# Fitting a helical minibinder to ribosomal protein L7ae

A phenylalanine on a helix, with a second aromatic ring nearby and lysines and arginines around it, marked the binding site on the 50S ribosomal protein L7ae from Eubacteriales. The starting design was a 75-residue minibinder.

Target sequence: MNDEKRIYSFIGLAAKANKVISGGELCEKALRGTNVQLVIIAQDAAENTVNNFNDICHKKSVTPIRFGNKEELGNIIGKAGSRSVLCITCKSFASRLQEMIAVQ

Starting binder: SDEEKAIAYFKAIAEALKKIKLSEKAKETVKDELILAKAIYEQSLAEGPDSPEAEKLIKEIISLLEAVLQVVENN

A model of the two together, with the target as the first chain:
């Protein structure tokens, strides 16, 4: 059993269900609204990206989680190029992802 | 089996939804929970069911969840 592979796969299922927003600009815009339930920041995201989203998440009381690498995150959600930041917009999917990541 | 119990449960939900009108907010909540359940069973299928019978039942559950989602949408 590969816990990391299971988490990536579930993120892909969330994207298939249209519960994922990706990319720095779109995620910042989404965080100004009220529908972001979880933020995933790639472990290889640039330091300024990590600092920016940690600050935004703190102000918005949204949980940031470090997971994966930007190339694989982009691949699993079906996007061209890498993705350093994802927003999960569904409470049910966000709760499940937090459980899966915490058990690691 | 747990899969057989899940099938009976989702069938009962579909039947109840034909008799009960949900608010738009309740429809969204129910849809999100059904979409999550479907994703969980899809992941279980991808990870390899314990037997050919379990595989058949999980596929049936996924198909049933798709049908129940349509019932909620049409509610």
């Amino acid at each position: 059993m590969n816990d990391e592979k299971r988490i990536y796969s579930f993120i892909g299922l969330a994207a298939k269900a249209n519960k994922v927003i990706s990319g720095g600009e779109l995620c910042e815009k989404a965080l100004r609204g009220t529908n972001v339930q979880l933020v995933i920041i790639a472990q290889d995201a640039a330091e300024n990206t990590v600092n920016n989203f940690n600050d935004i998440c703190h102000k918005k009381s949204v949980t940031p989680i470090r997971f994966g690498n930007k190339e694989e995150l982009g691949n699993i959600i079906g996007k061209a190029g890498s993705r350093s930041v994802l927003c999960i917009t569904c409470k049910s999917f966000a709760s499940r992802l937090q459980e899966m990541i915490a058990v690691q | 089996s747990d899969e057989e119990k899940a099938i009976a449960y989702f069938k009962a939900i579909a039947e109840a939804l034909k008799k009960i009108k949900l608010s738009e907010k309740a429809k969204e909540t129910v849809k999100d929970e059904l979409i999550l359940a479907k994703a969980i069973y899809e992941q279980s299928l991808a990870e390899g069911p314990d037997s050919p019978e379990a595989e058949k039942l999980i596929k049936e559950i996924i198909s049933l969840l798709e049908a129940v989602l349509q019932v909620v949408e049409n509610n």

The binder's second helix lay across that phenylalanine, F93, and the target's F10 and L13, reaching its charged R6, K16, K19 and R96. Each candidate was compared with the parent sequence, the best design up to that point. All structures and changes in binding described here were predicted, and none was measured.

## 1. Q43F

With Q43F, computed binding went down sharply. The binder's glutamine had hydrogen-bonded to the backbone of target R6 and rested against F10. Phenylalanine cannot make that bond and may have been too bulky, but no reliable complex emerged to show the cause.

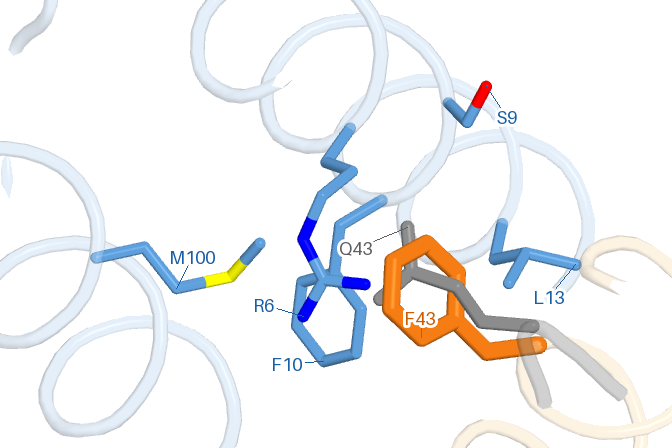
Q43F near target R6, F10 and L13, with the old side chain gray, the new one orange and target residues blue. Each close-up shows one of several predicted models, with close polar atoms joined by dashes; only those that persist from model to model count as bonds in the text.

## 2. D32G/L36S

The pair D32G/L36S ranked far worse. Binder D32 had formed a salt bridge with target K19 and touched C90, while L36 had nestled among F10, S92, F93 and R96. Both replacements removed much of a contacting side chain, and the binder could no longer be placed with confidence.

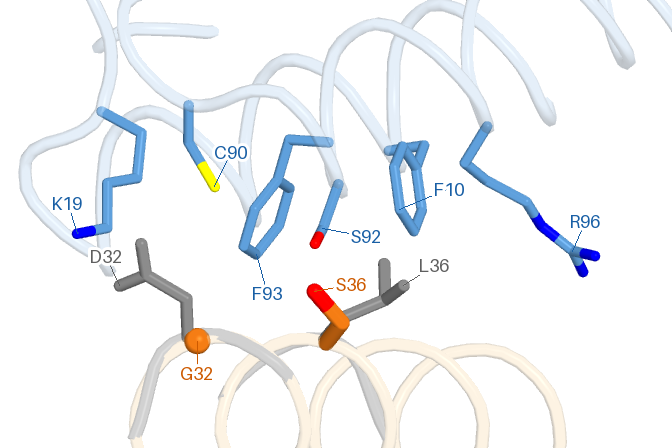
D32G/L36S laid onto the parent's pose, with target F10, K19, F93 and R96.

## 3. I35T/I40L

I35T/I40L outperformed the starting design in silico and became the parent sequence. T35 kept the contact with target F93, while L40 kept R96 and also reached F10. Binder Q43 traded F10 for L13, which A39 lost. Leucine's different branching may have suited the aromatic surface, although the two replacements could not be separated here.

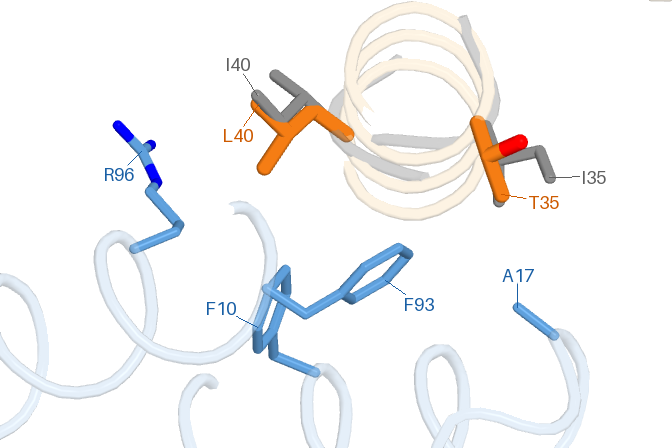
I35T/I40L beside target F10, F93 and R96.

## 4. D32K

D32K was expected to be a much weaker binder, and its position on the target was uncertain. The aspartate had paired with target K19, so lysine presumably turned an attraction into a repulsion.

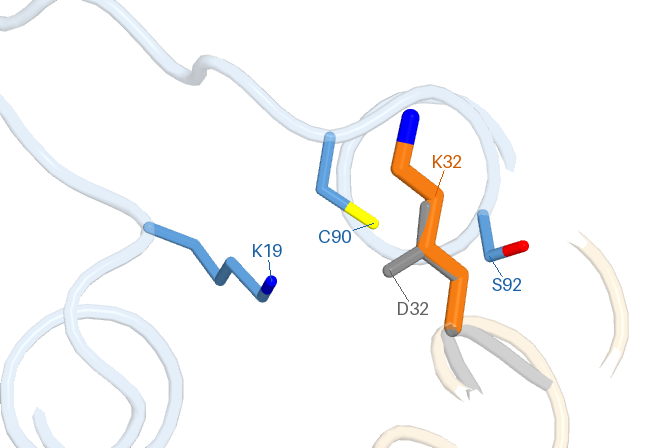
D32K laid onto the parent's pose, near target K19, C90 and S92.

## 5. L36V/L40I

Under L36V/L40I, the modelled interface deteriorated greatly. The shorter V36 still met target S92 and F93 but lost F10 and R96, whereas I40 kept both of leucine's partners. Binder A39 gained F10 and L13, while E42 lost its salt bridge to target K16. The contacts pointed toward position 36 without isolating it.

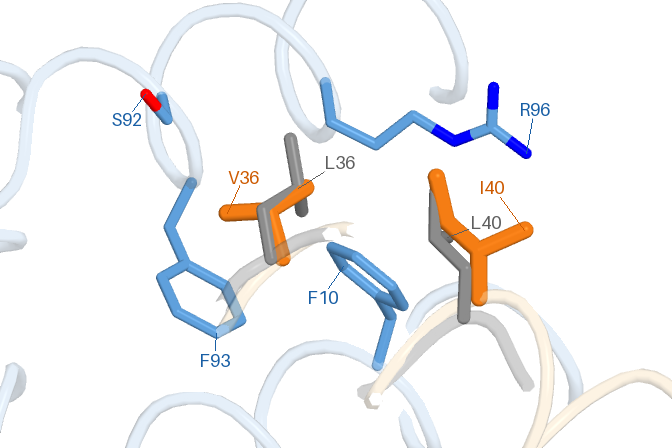
L36V/L40I among target F10, S92, F93 and R96.

## 6. E42K/E47D

E42K/E47D ranked far below the parent sequence and gave no dependable pose. The binder's glutamates had formed salt bridges, E42 with target K16 and E47 with R6. Reversing one charge or shortening the reach of the other could have been responsible.

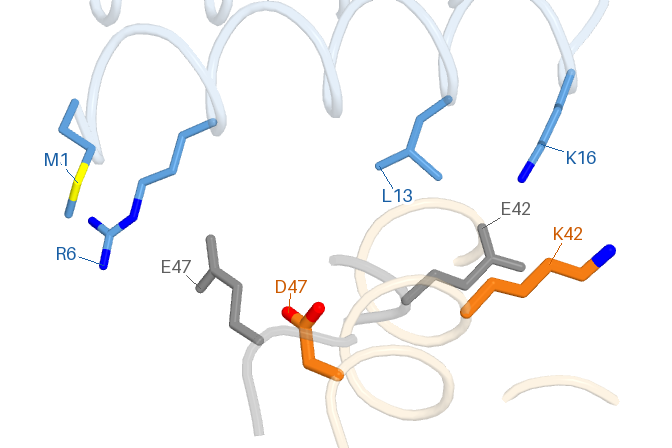
E42K/E47D with target M1, R6, L13 and K16.

## 7. T35D/L36Q

Computed binding fell steeply with T35D/L36Q, and the model settled on no convincing complex. Both binder positions had touched target F93. An aromatic face offers little to repay polar side chains for shedding water, which probably counted against this pair.

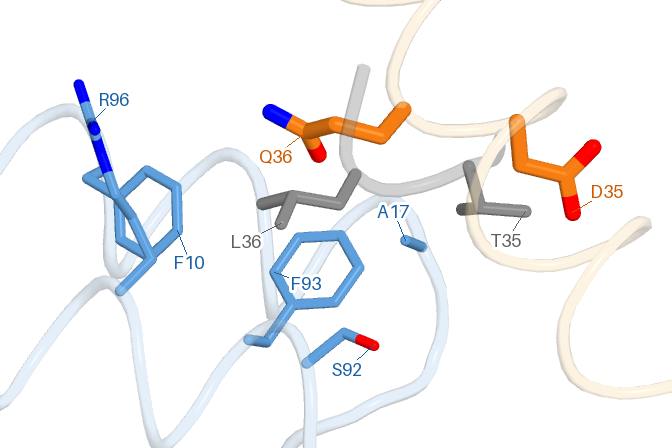
T35D/L36Q laid onto the parent's pose, with target F10, F93 and R96.

## 8. T35L/E42D

The modelled interface improved with T35L/E42D, which was carried forward. L35 offered target F93 a larger nonpolar side chain, and D42 touched L13 instead of pairing with K16. Binder L40 lost F10, but the third helix gained salt bridges, from E53 to target R6 and from E60 to R96. Neither replacement could be credited alone, though the K16 bridge appeared dispensable.

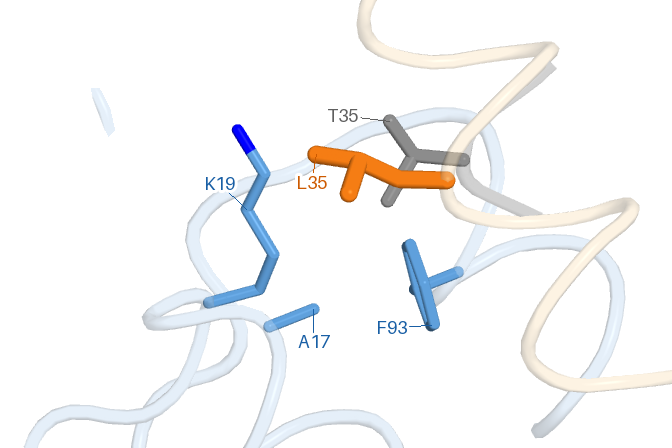
T35L beside target A17, K19 and F93.

## 9. L36V/E47D

L36V/E47D underperformed by a wide margin in silico. Valine again lost target F10 and R96, and binder A39, L40 and Q43 met F10 instead, apparently without compensating. D47 kept the salt bridge to target R6 but no longer lay snugly against it. The bridges from binder E53 and E60 also disappeared.

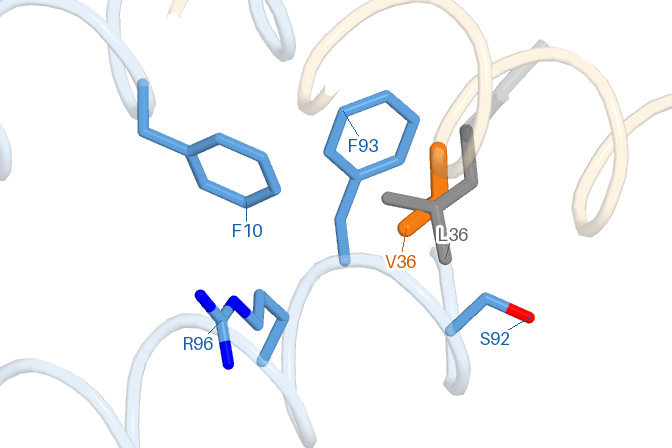
L36V among target F10, S92, F93 and R96.

## 10. L40I

On its own, L40I ranked worse. Isoleucine touched target R96 as leucine had, but binder D42 lost L13, and E53 and E60 lost their salt bridges. Branching closer to the backbone may have altered how the helices sat. The result suggested that I40L had contributed to the gain in candidate 3.

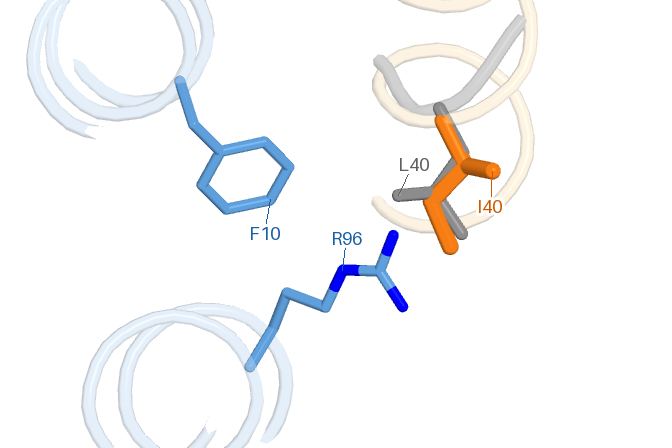
L40I next to target F10 and R96.

## 11. E33Y/L36H

E33Y/L36H was predicted to bind far more weakly, with no trustworthy placement. Binder E33 had hydrogen-bonded to target S92, and L36 had filled the adjoining space by F10 and F93. Either rigid ring may have fitted poorly, and histidine also brought polarity to a hydrophobic spot.

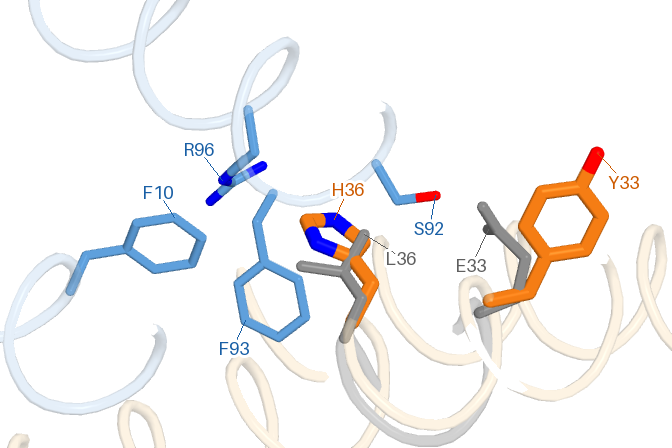
E33Y/L36H laid onto the parent's pose, with target F10, S92, F93 and R96.

## 12. E28Q/E47Q

For E28Q/E47Q, computed binding dropped heavily. Binder position 28 only grazed target K19 before and after. Q47, however, lost the salt bridge to target R6 and kept just a marginal contact, and binder E53 lost its bridge too. Neutralizing position 47 seemed the likelier cause, though both replacements removed negative charge facing a basic site.

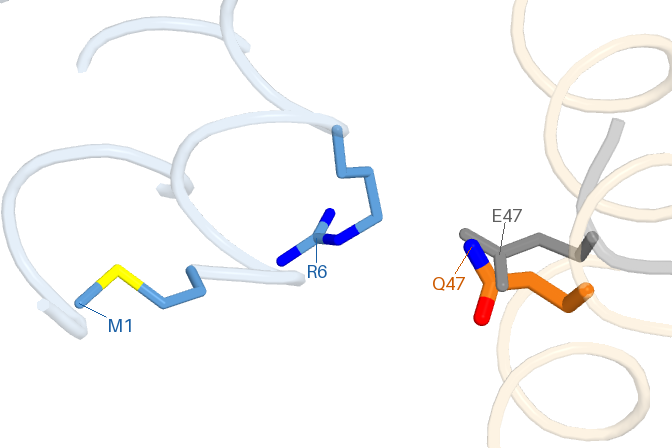
E47Q near target M1 and R6.

## 13. L57Q

L57Q underperformed the parent sequence in silico. This leucine on the binder's third helix had only brushed target R96, and glutamine made no lasting target contact. The salt bridges from binder E53 and E60 vanished, hinting that L57 helped position their helix.

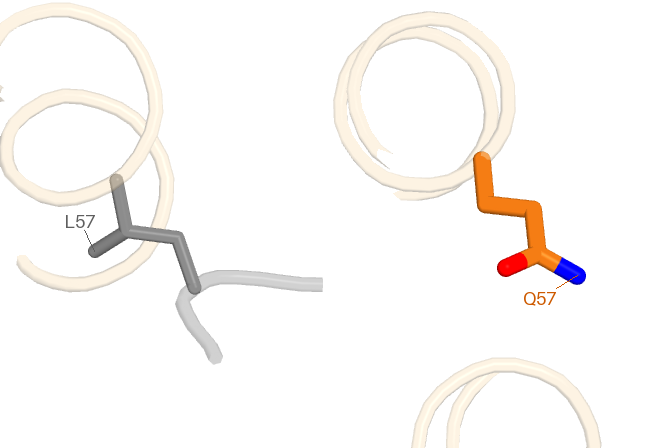
L57Q, with the old binder laid onto the new pose and no target residue close enough to draw.

## 14. L36I/E47F

The candidate carrying L36I/E47F ranked much worse and lacked a credible bound arrangement. Isoleucine changed the shape offered to target F10 and F93, while phenylalanine removed the charge that had paired with R6. Either could have explained the decline.

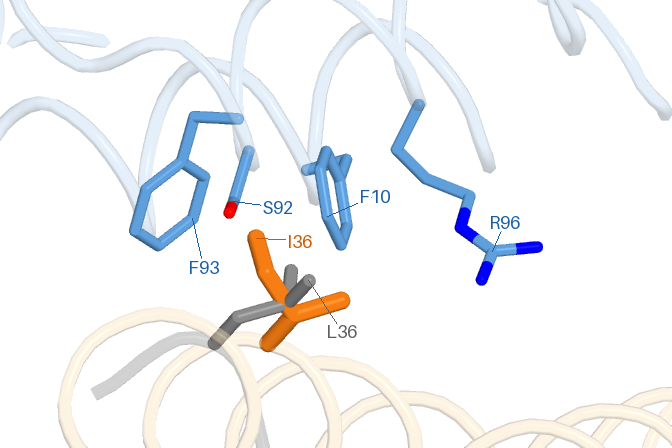
L36I among target F10, S92, F93 and R96.

## 15. E53K

E53K made the modelled interface deteriorate severely. The glutamate had paired with target R6. Lysine found a salt bridge with target D3 but put its positive charge beside R6, and binder L36 lost F93. Repulsion probably outweighed the new pairing.

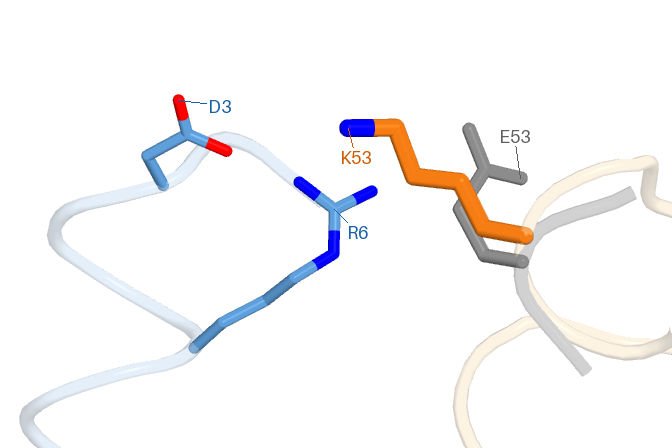
E53K with target D3 and R6.

## 16. L36Q

With L36Q alone, the design was expected to be a far weaker binder and could not be positioned reliably. Glutamine is close to leucine in size, so its polarity was the likely problem beside target F10 and F93. This replacement could by itself have accounted for candidate 7.

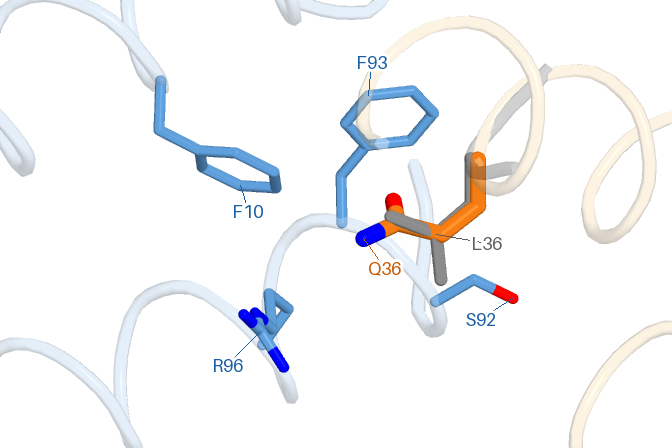
L36Q laid onto the parent's pose, with target F10, S92, F93 and R96.

## 17. Q43L

Computed binding went up with Q43L, which became the parent sequence. Leucine gave up the hydrogen bond to the backbone of target R6 and lay against R6 and L13. Binder E47 gained target M1, although E53 lost its salt bridge and E60 came near the like-charged target E99. Set beside Q43F, this suggested room for a moderate aliphatic side chain but not a large ring.

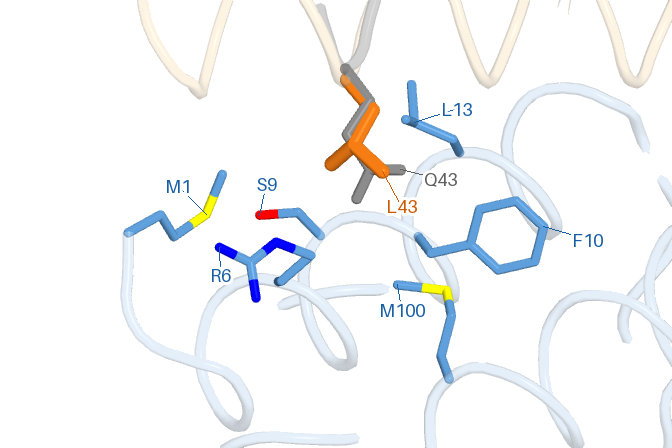
Q43L near target R6, F10 and L13.

## 18. D32N/E47W

D32N/E47W ranked far worse. N32 still touched target C90 but lost the salt bridge to K19. W47 leaned on target K5 and R6 in place of the bridge to R6, while binder L40 lost R96 and L43 lost R6. Nonpolar contact apparently could not replace the charge pairs, though each replacement's share remained unknown.

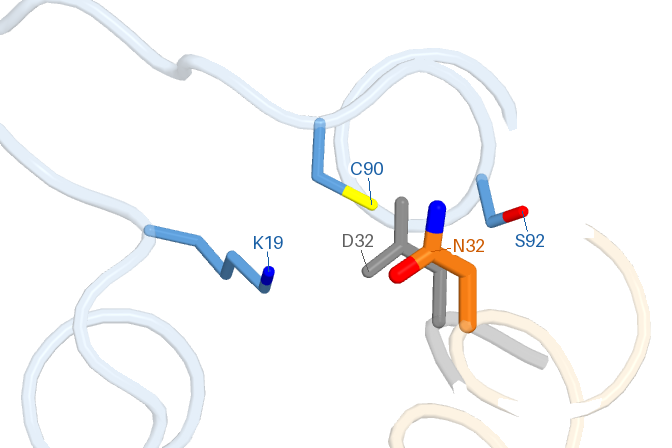
D32N near target K19, C90 and S92.

## What the target wanted

The best design was candidate 17, which carried I35L/I40L/E42D/Q43L relative to the start. It ranked far better than the starting design, and its interface was predicted with confidence.

Final binder: SDEEKAIAYFKAIAEALKKIKLSEKAKETVKDELLLAKALYDLSLAEGPDSPEAEKLIKEIISLLEAVLQVVENN

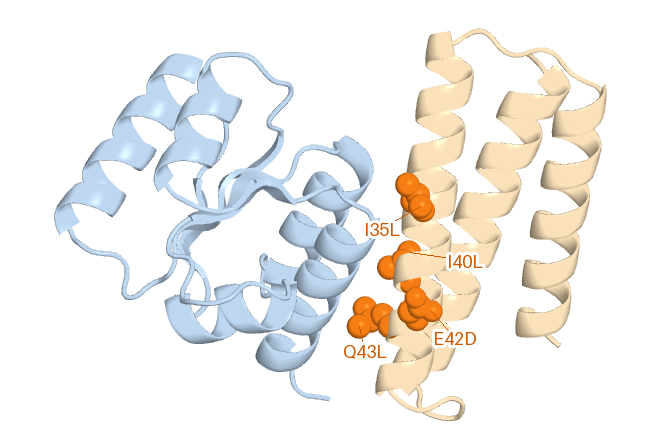
The final complex, with the target pale blue, the binder pale orange and the side chains that differ from the start as orange spheres.

The predictions favored a strip of leucines along the binder's second helix. L36 sat at its center, among target F10, S92, F93 and R96, and every candidate that changed it ranked far worse. L35 and the small A39 covered target F93, L40 spanned F10 and R96, and L43 met R6 and L13.

Around that strip, the predictions favored acidic side chains facing the target's basic ones: D32 at K19, E47 at R6 and E60 at R96. Binder E33 hydrogen-bonded to target S92, though E33 and E47 were only replaced alongside other residues, and E60 never was. Some salt bridges seemed expendable, since those from positions 42 and 53 were lost in candidates that ranked better.

The modelled results argued against lysine at binder positions 32 and 53, a polar or shorter side chain at 36, isoleucine at 40, phenylalanine at 43 and glutamine in place of the supporting L57.